The site on this N-acetyltransferase domain-containing protein from Streptosporangiales poses a mixed chemical problem. Acidic and basic side chains lie beside a stretch rich in proline and small residues, so a helical minibinder has to accommodate both charge and shape.

Target: MIITAHGTAYEITYAVAPYPGEATDYHRFQARTDTGQIASELYVAMDTLVIANVETASPYRGEGIATRLYQAALTRLGTVLHARPAHRTPEGDAWAASVGGDSEDADAAEDELEEVYA

Starting binder: SRREAVARRLAHYYYRRLGLEPEADPSEATRQRIVDYYREAGQDEAADFLEEVFAARPNLDLAYSF

A model of the two together, with the target as the first chain:
């Protein structure tokens, strides 16, 4: 049980699961409140350990919950990389800057894009 | 592909923030609005990336599910 400074009580759970609309499985970390709502989710790619998505539901933003998911991912996986800037939403970019940590190499991602269009 | 999956996730963010449903066959005007959304937010690298993907795959299904 984790309780934020705003009084939100939640637990972090882990599963291997696909991101909605995709077939590929990810490391999925969820913050679920004591009322059963999903406050925040973090998806990390199985092969590259790059964050594919991080999202916090509007009522729970600004409470440090996504950062706690990132910390849980680091503890479980050892290495977790932010996506390169070209792959981030505005909120994802601001969050990456605030929490710190390494990002995937932009040059390697650019080379990958040239090889895969199917 | 990873490139297409990333583009869909960035587009999904746009649709969600505007309260719109994702489109399976977005118009050229819609694709440009998505690019402009990121560019106006100061995310020039993401905007450039989306332009490249949309140019390479103008029929990319943005509502995609298996």
């Amino acid at each position: 049980m984790i309780i934020t400074a705003h009084g939100t009580a939640y637990e972090i759970t882990y599963a291997v699961a696909p991101y909605p609309g995709e077939a590929t499985d990810y490391h999925r970390f969820q913050a679920r409140t004591d009322t059963g709502q999903i406050a925040s989710e973090l998806y990390v790619a199985m092969d590259t350990l790059v964050i594919a998505n991080v999202e916090t539901a509007s009522p729970y933003r600004g409470e440090g919950i996504a950062t706690r998911l990132y910390q849980a991912a680091l503890t479980r996986l050892g290495t977790v990389l932010h996506a390169r800037p070209a792959h981030r939403t505005p909120e994802g970019d601001a969050w990456a800057a605030s929490v710190g940590g390494d990002s995937e190499d932009a040059d390697a991602a650019e080379d990958e894009l040239e090889e895969v269009y199917a | 592909s990873r490139r297409e999956a990333v583009a869909r996730r960035l587009a999904h963010y746009y649709y969600r923030r505007l309260g719109l449903e994702p489109e399976a066959d977005p118009s050229e005007a819609t694709r440009q609005r998505i690019v402009d959304y990121y560019r106006e937010a100061g995310q020039d690298e993401a905007a450039d990336f989306l332009e490249e993907v949309f140019a390479a795959r103008p029929n990319l299904d943005l509502a995609y599910s298996f």

The structures and effects described here come from a prediction model, not from measurement, and may not reflect real binding. Edits always name binder residues. Each variant is built on and compared with the reference, the best design so far.

## Variant 1: the start of helix 1

The edits are R2->K/R3->E. R2 hydrogen-bonds to target H87 and forms a salt bridge with target E104, while R3 has no steady contact. With both edits in place, predicted binding is weaker than for the reference.

K2 only grazes E104, and E3 stays unengaged. Lysine probably lacks the reach and hydrogen-bonding range of arginine, though the added acid may also matter.

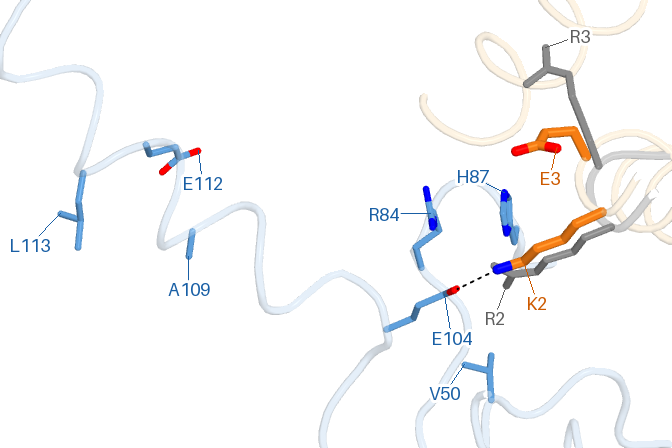
R2->K/R3->E near target H87 and E104, with old side chains gray, new ones orange and target residues blue. Each close-up shows one of several predicted models, with close polar atoms joined by dashes; the text goes by what most predictions agree on, which may be fewer bonds.

## Variant 2: around target H87

In R2->S/L10->M/F49->H, R2 changes again, along with L10, which rests on target H87, R88 and T89, and F49, which lies against H87. The modeled combination appears to leave binding essentially unaffected.

S2 hydrogen-bonds to target D111, while M10 and H49 both meet H87. The new bonds may offset those lost with arginine. The starting design remains the reference.

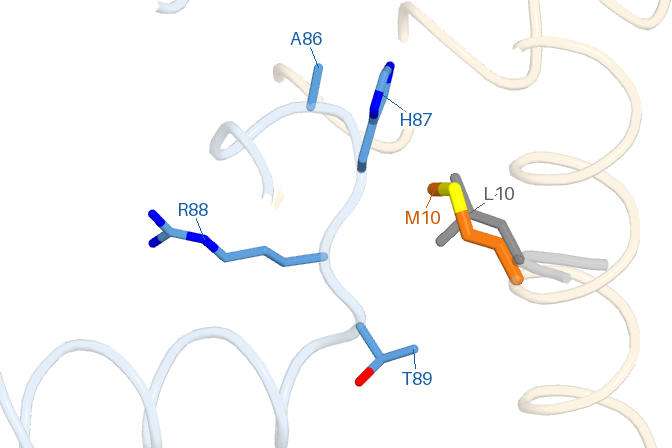
L10->M beside target H87, R88 and T89.

## Variant 3: positions 12 and 17

The edits are H12->R/R17->E. H12 has no steady partner, and R17 pairs with target E91 but sits near the like charge of target R61. In silico, affinity improves over the reference.

R12 packs against target Y19, and E17 forms a salt bridge with R61. Turning repulsion into attraction plausibly helps, as may the added packing, but the two cannot be separated. Both edits are carried forward.

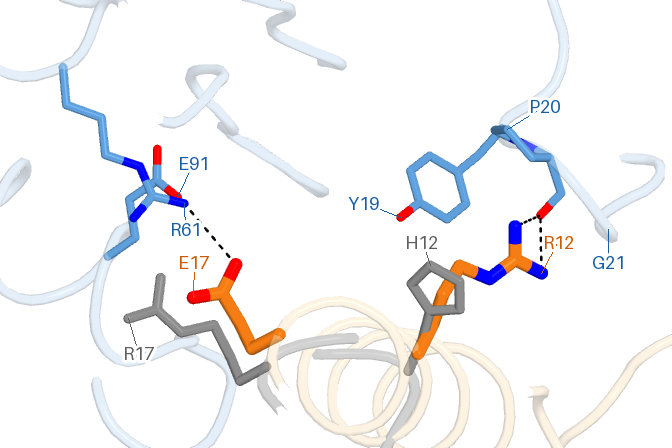
H12->R/R17->E with target Y19, R61 and E91.

## Variant 4: around target P90

Y38->Q/Q43->H changes two residues that touch target P90. Y38 also covers target T89, and Q43 hydrogen-bonds to the backbone of target R88. Our model suggests that the pair greatly hinders recognition.

The binder cannot be placed reliably. Losing an aromatic face against proline may be costly, and histidine may fit poorly where flexible glutamine lay.

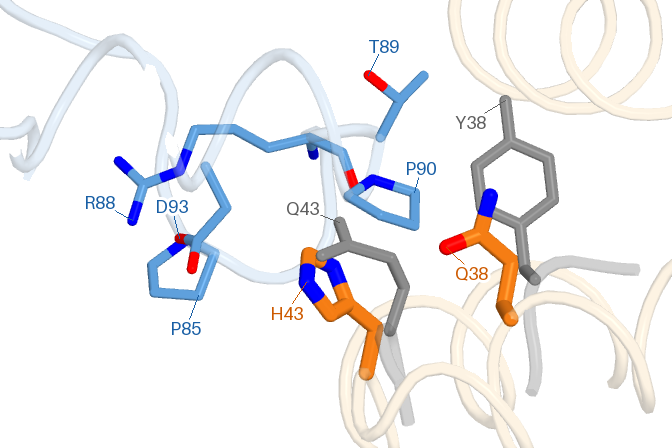
Y38->Q/Q43->H near target R88, T89 and P90.

## Variant 5: positions 10 and 43

The edits are L10->F/Q43->Y. In the reference, L10 contacts target R88 and T89, and Q43 contacts target R88 and P90. With these in place, predicted binding is far weaker.

No dependable binding arrangement emerges. Either bulky ring could crowd the target's R88 to P90 stretch.

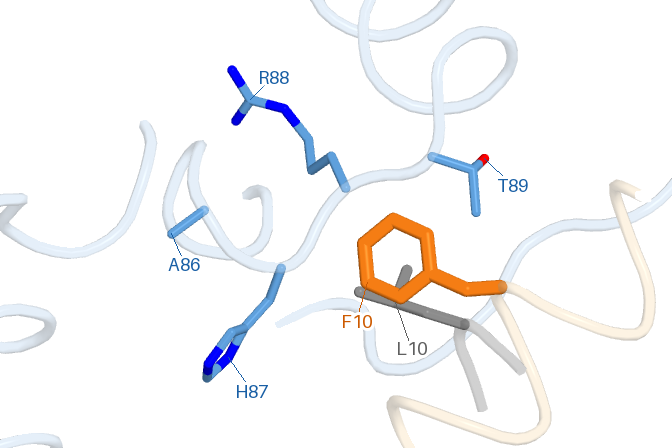
L10->F beside target H87, R88 and T89.

## Variant 6: positions 15, 23 and 45

In Y15->L/E23->K/E45->D, only E45 starts with steady contacts, lying across target P85 and A86. The modeled set appears to impair binding severely.

The shorter D45 keeps only A86, and L15 and K23 remain unengaged. Binder R16 loses its packing on target E55, while binder R9 and Y37 gain target N53 and P90, respectively. These modest shifts do not explain so large a drop.

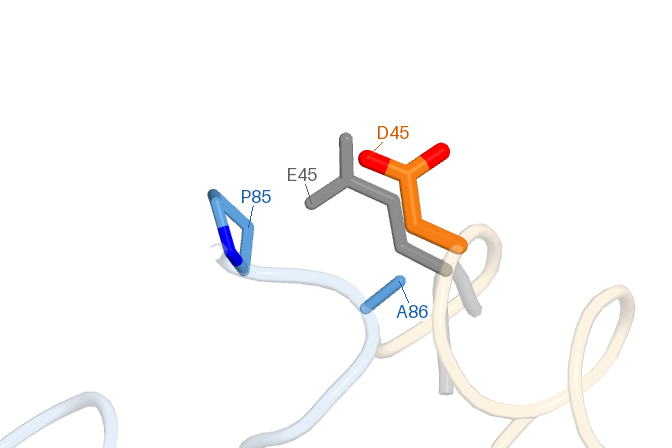
E45->D with target P85 and A86.

## Variant 7: two alanines

A5->K/A46->R replaces A5, which just brushes target E22, and A46, which sits against target A86. Computed affinity falls steeply relative to the reference.

The model finds no convincing placement. An alanine already touching the target probably leaves little room for arginine, though K5 may contribute.

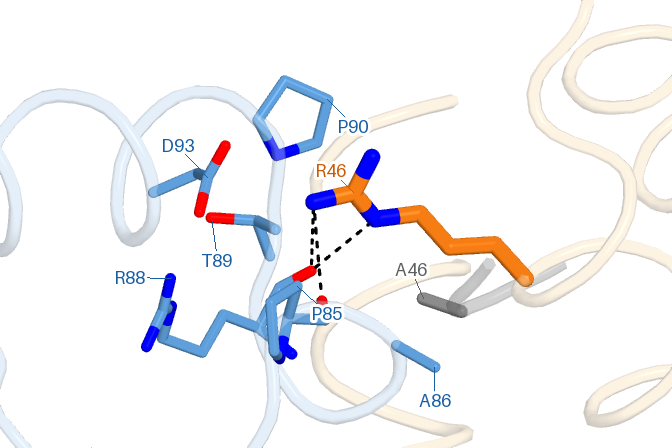
A46->R near target P85, A86 and R88.

## Variant 8: positions 10 and 57

The edits are L10->I/R57->F. L10 lies against target R88 and T89, while R57, in a loop, has no steady contact. Our model suggests that recognition suffers badly.

I10 retains only T89, F57 finds no partner, and binder R9 loses its packing on target A52. Isoleucine branches close to the backbone and may seat helix 1 differently, although an effect of F57 cannot be excluded.

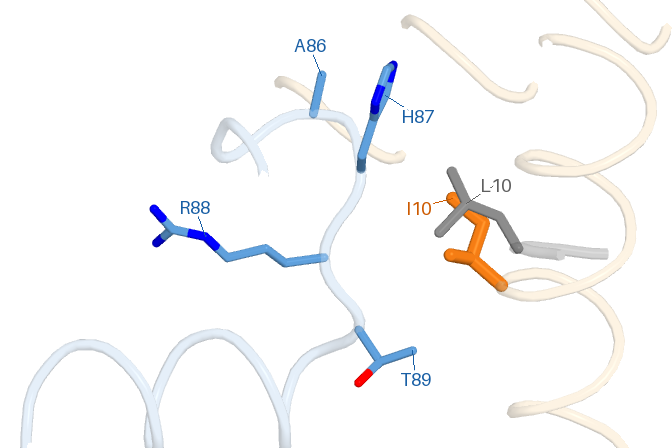
L10->I beside target R88 and T89.

## Variant 9: positions 3 and 17

R3->M/E17->K changes the unengaged R3 and the glutamate paired with target R61. With both in place, expected binding is weaker than for the reference.

M3 gains packing on target E112, L113 and V116. K17 pairs with target E91 but puts positive charge back beside R61. Binder R16 loses packing on target E55, and binder Q43 trades its bond to target R88 for one to D93. The restored repulsion may outweigh the new packing.

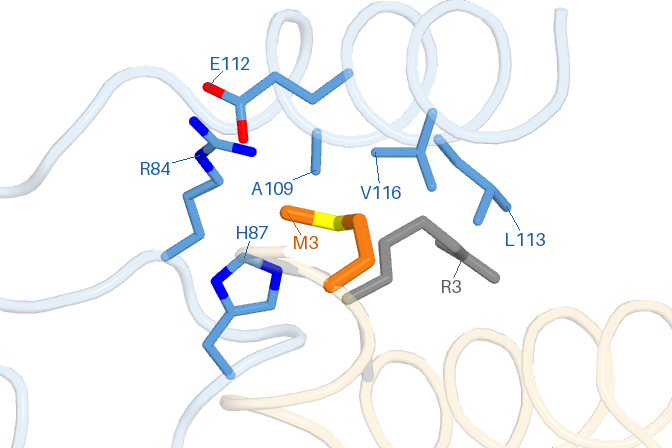
R3->M near target E112, L113 and V116.

## Variant 10: positions 13 and 46

The edits are Y13->K/A46->F. Y13 spans target T89, P90 and E91, and A46 meets target A86. This modeled pair appears to damage binding heavily.

No trustworthy complex results. Lysine lacks tyrosine's flat packing surface, and phenylalanine, like arginine earlier, may be too large for position 46.

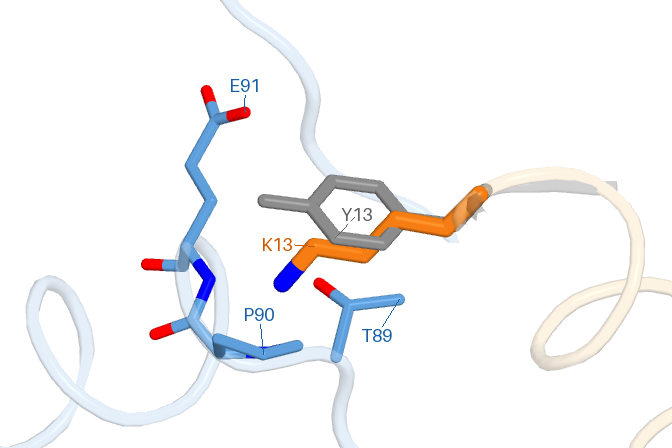
Y13->K, laid onto the earlier design's pose, with target T89, P90 and E91.

## Variant 11: positions 2, 17 and 66

In R2->K/E17->D/F66->Y, R2 starts paired with target E104 and near target R84, E17 pairs with target R61, and F66 skims target G21. In silico, affinity declines sharply.

K2 switches to target D47, D17 has no steady contact, and binder Y66 and Y64 settle against target P20. Aspartate keeps the charge but seems too short to reach R61, and the loss of the E104 pairing may add to the cost.

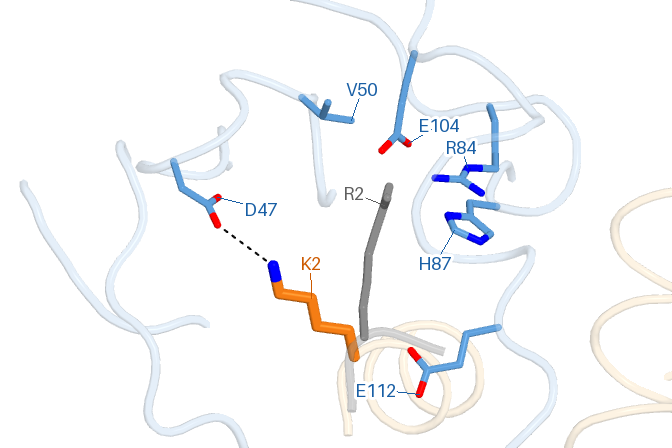
R2->K with target D47, R84 and E104.

## Variant 12: along helix 1

R2->F/Y13->L/E17->R alters the residues paired with target E104 and R61, plus the tyrosine covering target T89 to E91. Our model suggests that recognition is strongly hindered.

The binder's position becomes uncertain. Removing both salt-bridging side chains and an aromatic face could explain this, but no single edit can be blamed.

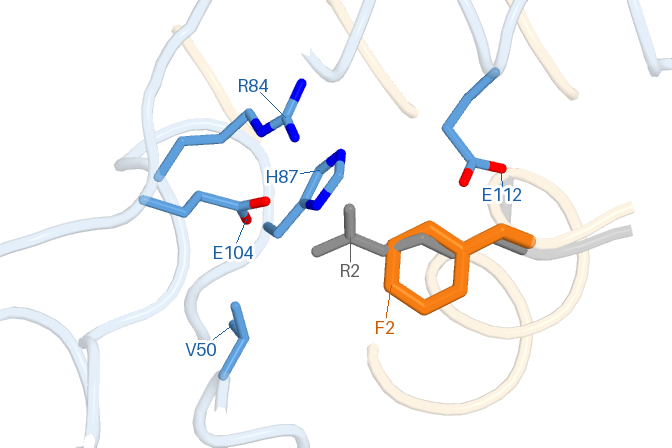
R2->F, laid onto the earlier design's pose, near target R84, H87 and E104.

## Variant 13: positions 4, 43 and 61

The edits are E4->A/Q43->M/D61->P. Binder E4 and D61 have no steady contacts, while Q43 bonds to the target's R88 backbone and touches P90. With these in place, predicted binding is stronger than for the reference.

M43 lies along target R88, T89, P90 and D93, and binder L10 lets go of R88. Flexible, nonpolar methionine may follow this surface better than the rings tried earlier. A4 and P61 stay unengaged but could help by stabilizing the binder. All three edits are carried forward.

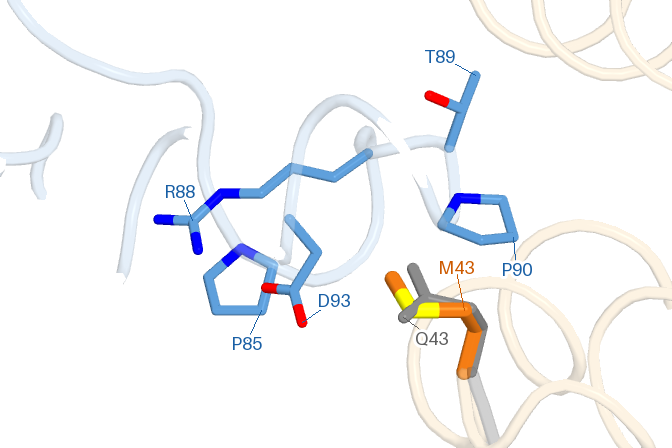
Q43->M with target R88, T89, P90 and D93.

## Variant 14: positions 6, 17 and 49

In V6->H/E17->Q/F49->L, V6 and F49 both start against target H87, and E17 pairs with target R61 while lying near target E91. The modeled combination appears to weaken binding drastically.

No reliable pose is found. Reshaping both contacts with H87 may disrupt the fit, and neutral glutamine cannot form the salt bridge.

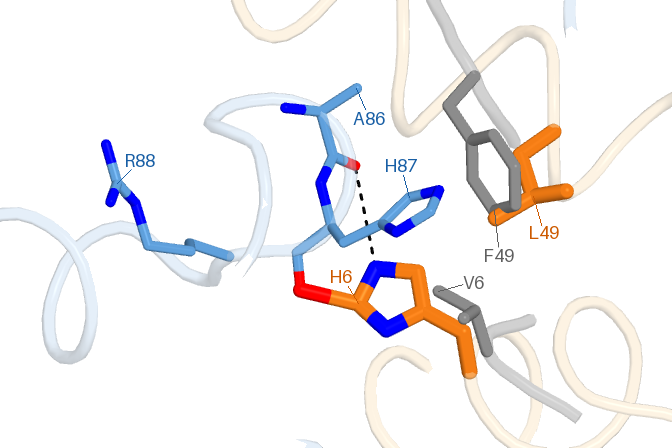
V6->H/F49->L around target H87.

## Variant 15: three aromatic residues

The edits are Y37->H/Y38->M/F66->Y. Y37 lightly touches target P90, Y38 covers target T89 and P90, and F66 grazes target Y117. Computed affinity drops far below the reference.

H37 loses contact, M38 keeps only P90, and Y66 skims target G21. Binder R12 loses packing on target Y19, while binder R9 gains target N53. As in variant 4, the ring at position 38 may be hard to replace.

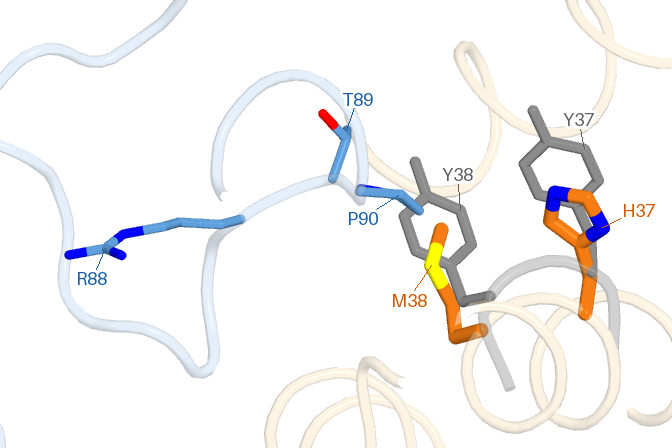
Y37->H/Y38->M near target T89 and P90.

## Variant 16: positions 1, 8 and 12

In S1->W/R8->V/R12->K, S1 starts brushing target L113 and R8 is unengaged. R12 packs against and hydrogen-bonds to target Y19, and pairs with target E55. Our model suggests a large loss of recognition.

K12 keeps only the hydrogen bond, W1 grazes target T24, and V8 has no partner. Binder R2 abandons target H87 and E104 for D47. Arginine's flat, charged tip probably serves Y19 and E55 together better than lysine, and W1 may displace R2.

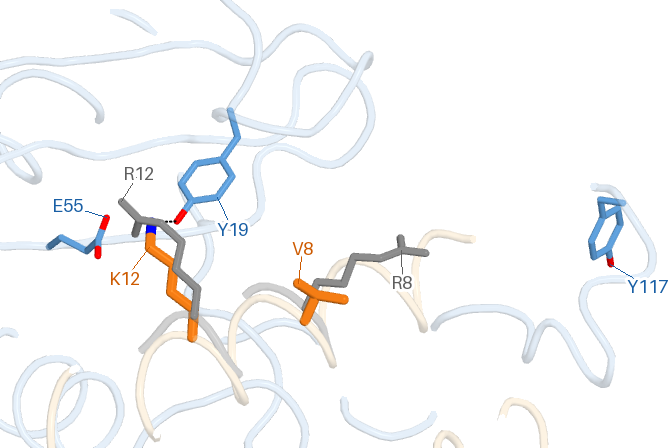
R8->V/R12->K with target Y19 and E55.

## The resulting design

Variant 13 is the overall best, carrying E4->A/H12->R/R17->E/Q43->M/D61->P. Its modeled interface is confident, and it is predicted to bind far better than the starting design.

Final binder: SRRAAVARRLARYYYRELGLEPEADPSEATRQRIVDYYREAGMDEAADFLEEVFAARPNLPLAYSF

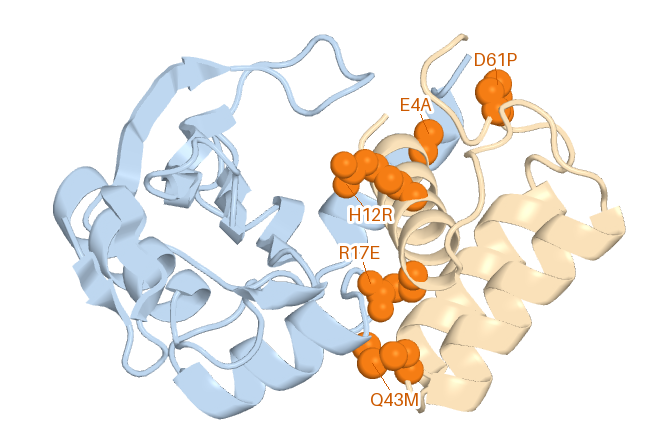
The final complex, with the target pale blue, the binder pale orange and side chains that differ from the start as orange spheres.

## What this target wants

Every variant combines edits, so preferences at single positions are inferences. On helix 1, the predictions favor arginines at 9, 12 and 16, facing target Y19, E22, E55 and E91, and glutamate at 17, long enough to reach target R61. Arginine at 2 suits target H87 and E104, although serine is tolerated in one combination.

Along target P85 to D93, the predictions favor close packing: V6 and F49 against H87, L10 against T89, tyrosines at 13 and 38 and methionine at 43 around P90, and E45 across P85 and A86. Small residues at 41 and 46 complete the favored set.

They disfavor lysine at 2 or 12, a positive, neutral or shortened side chain at 17, isoleucine or phenylalanine at 10, rings at 43, bulk at 46, and removal of the tyrosines that cover target P90.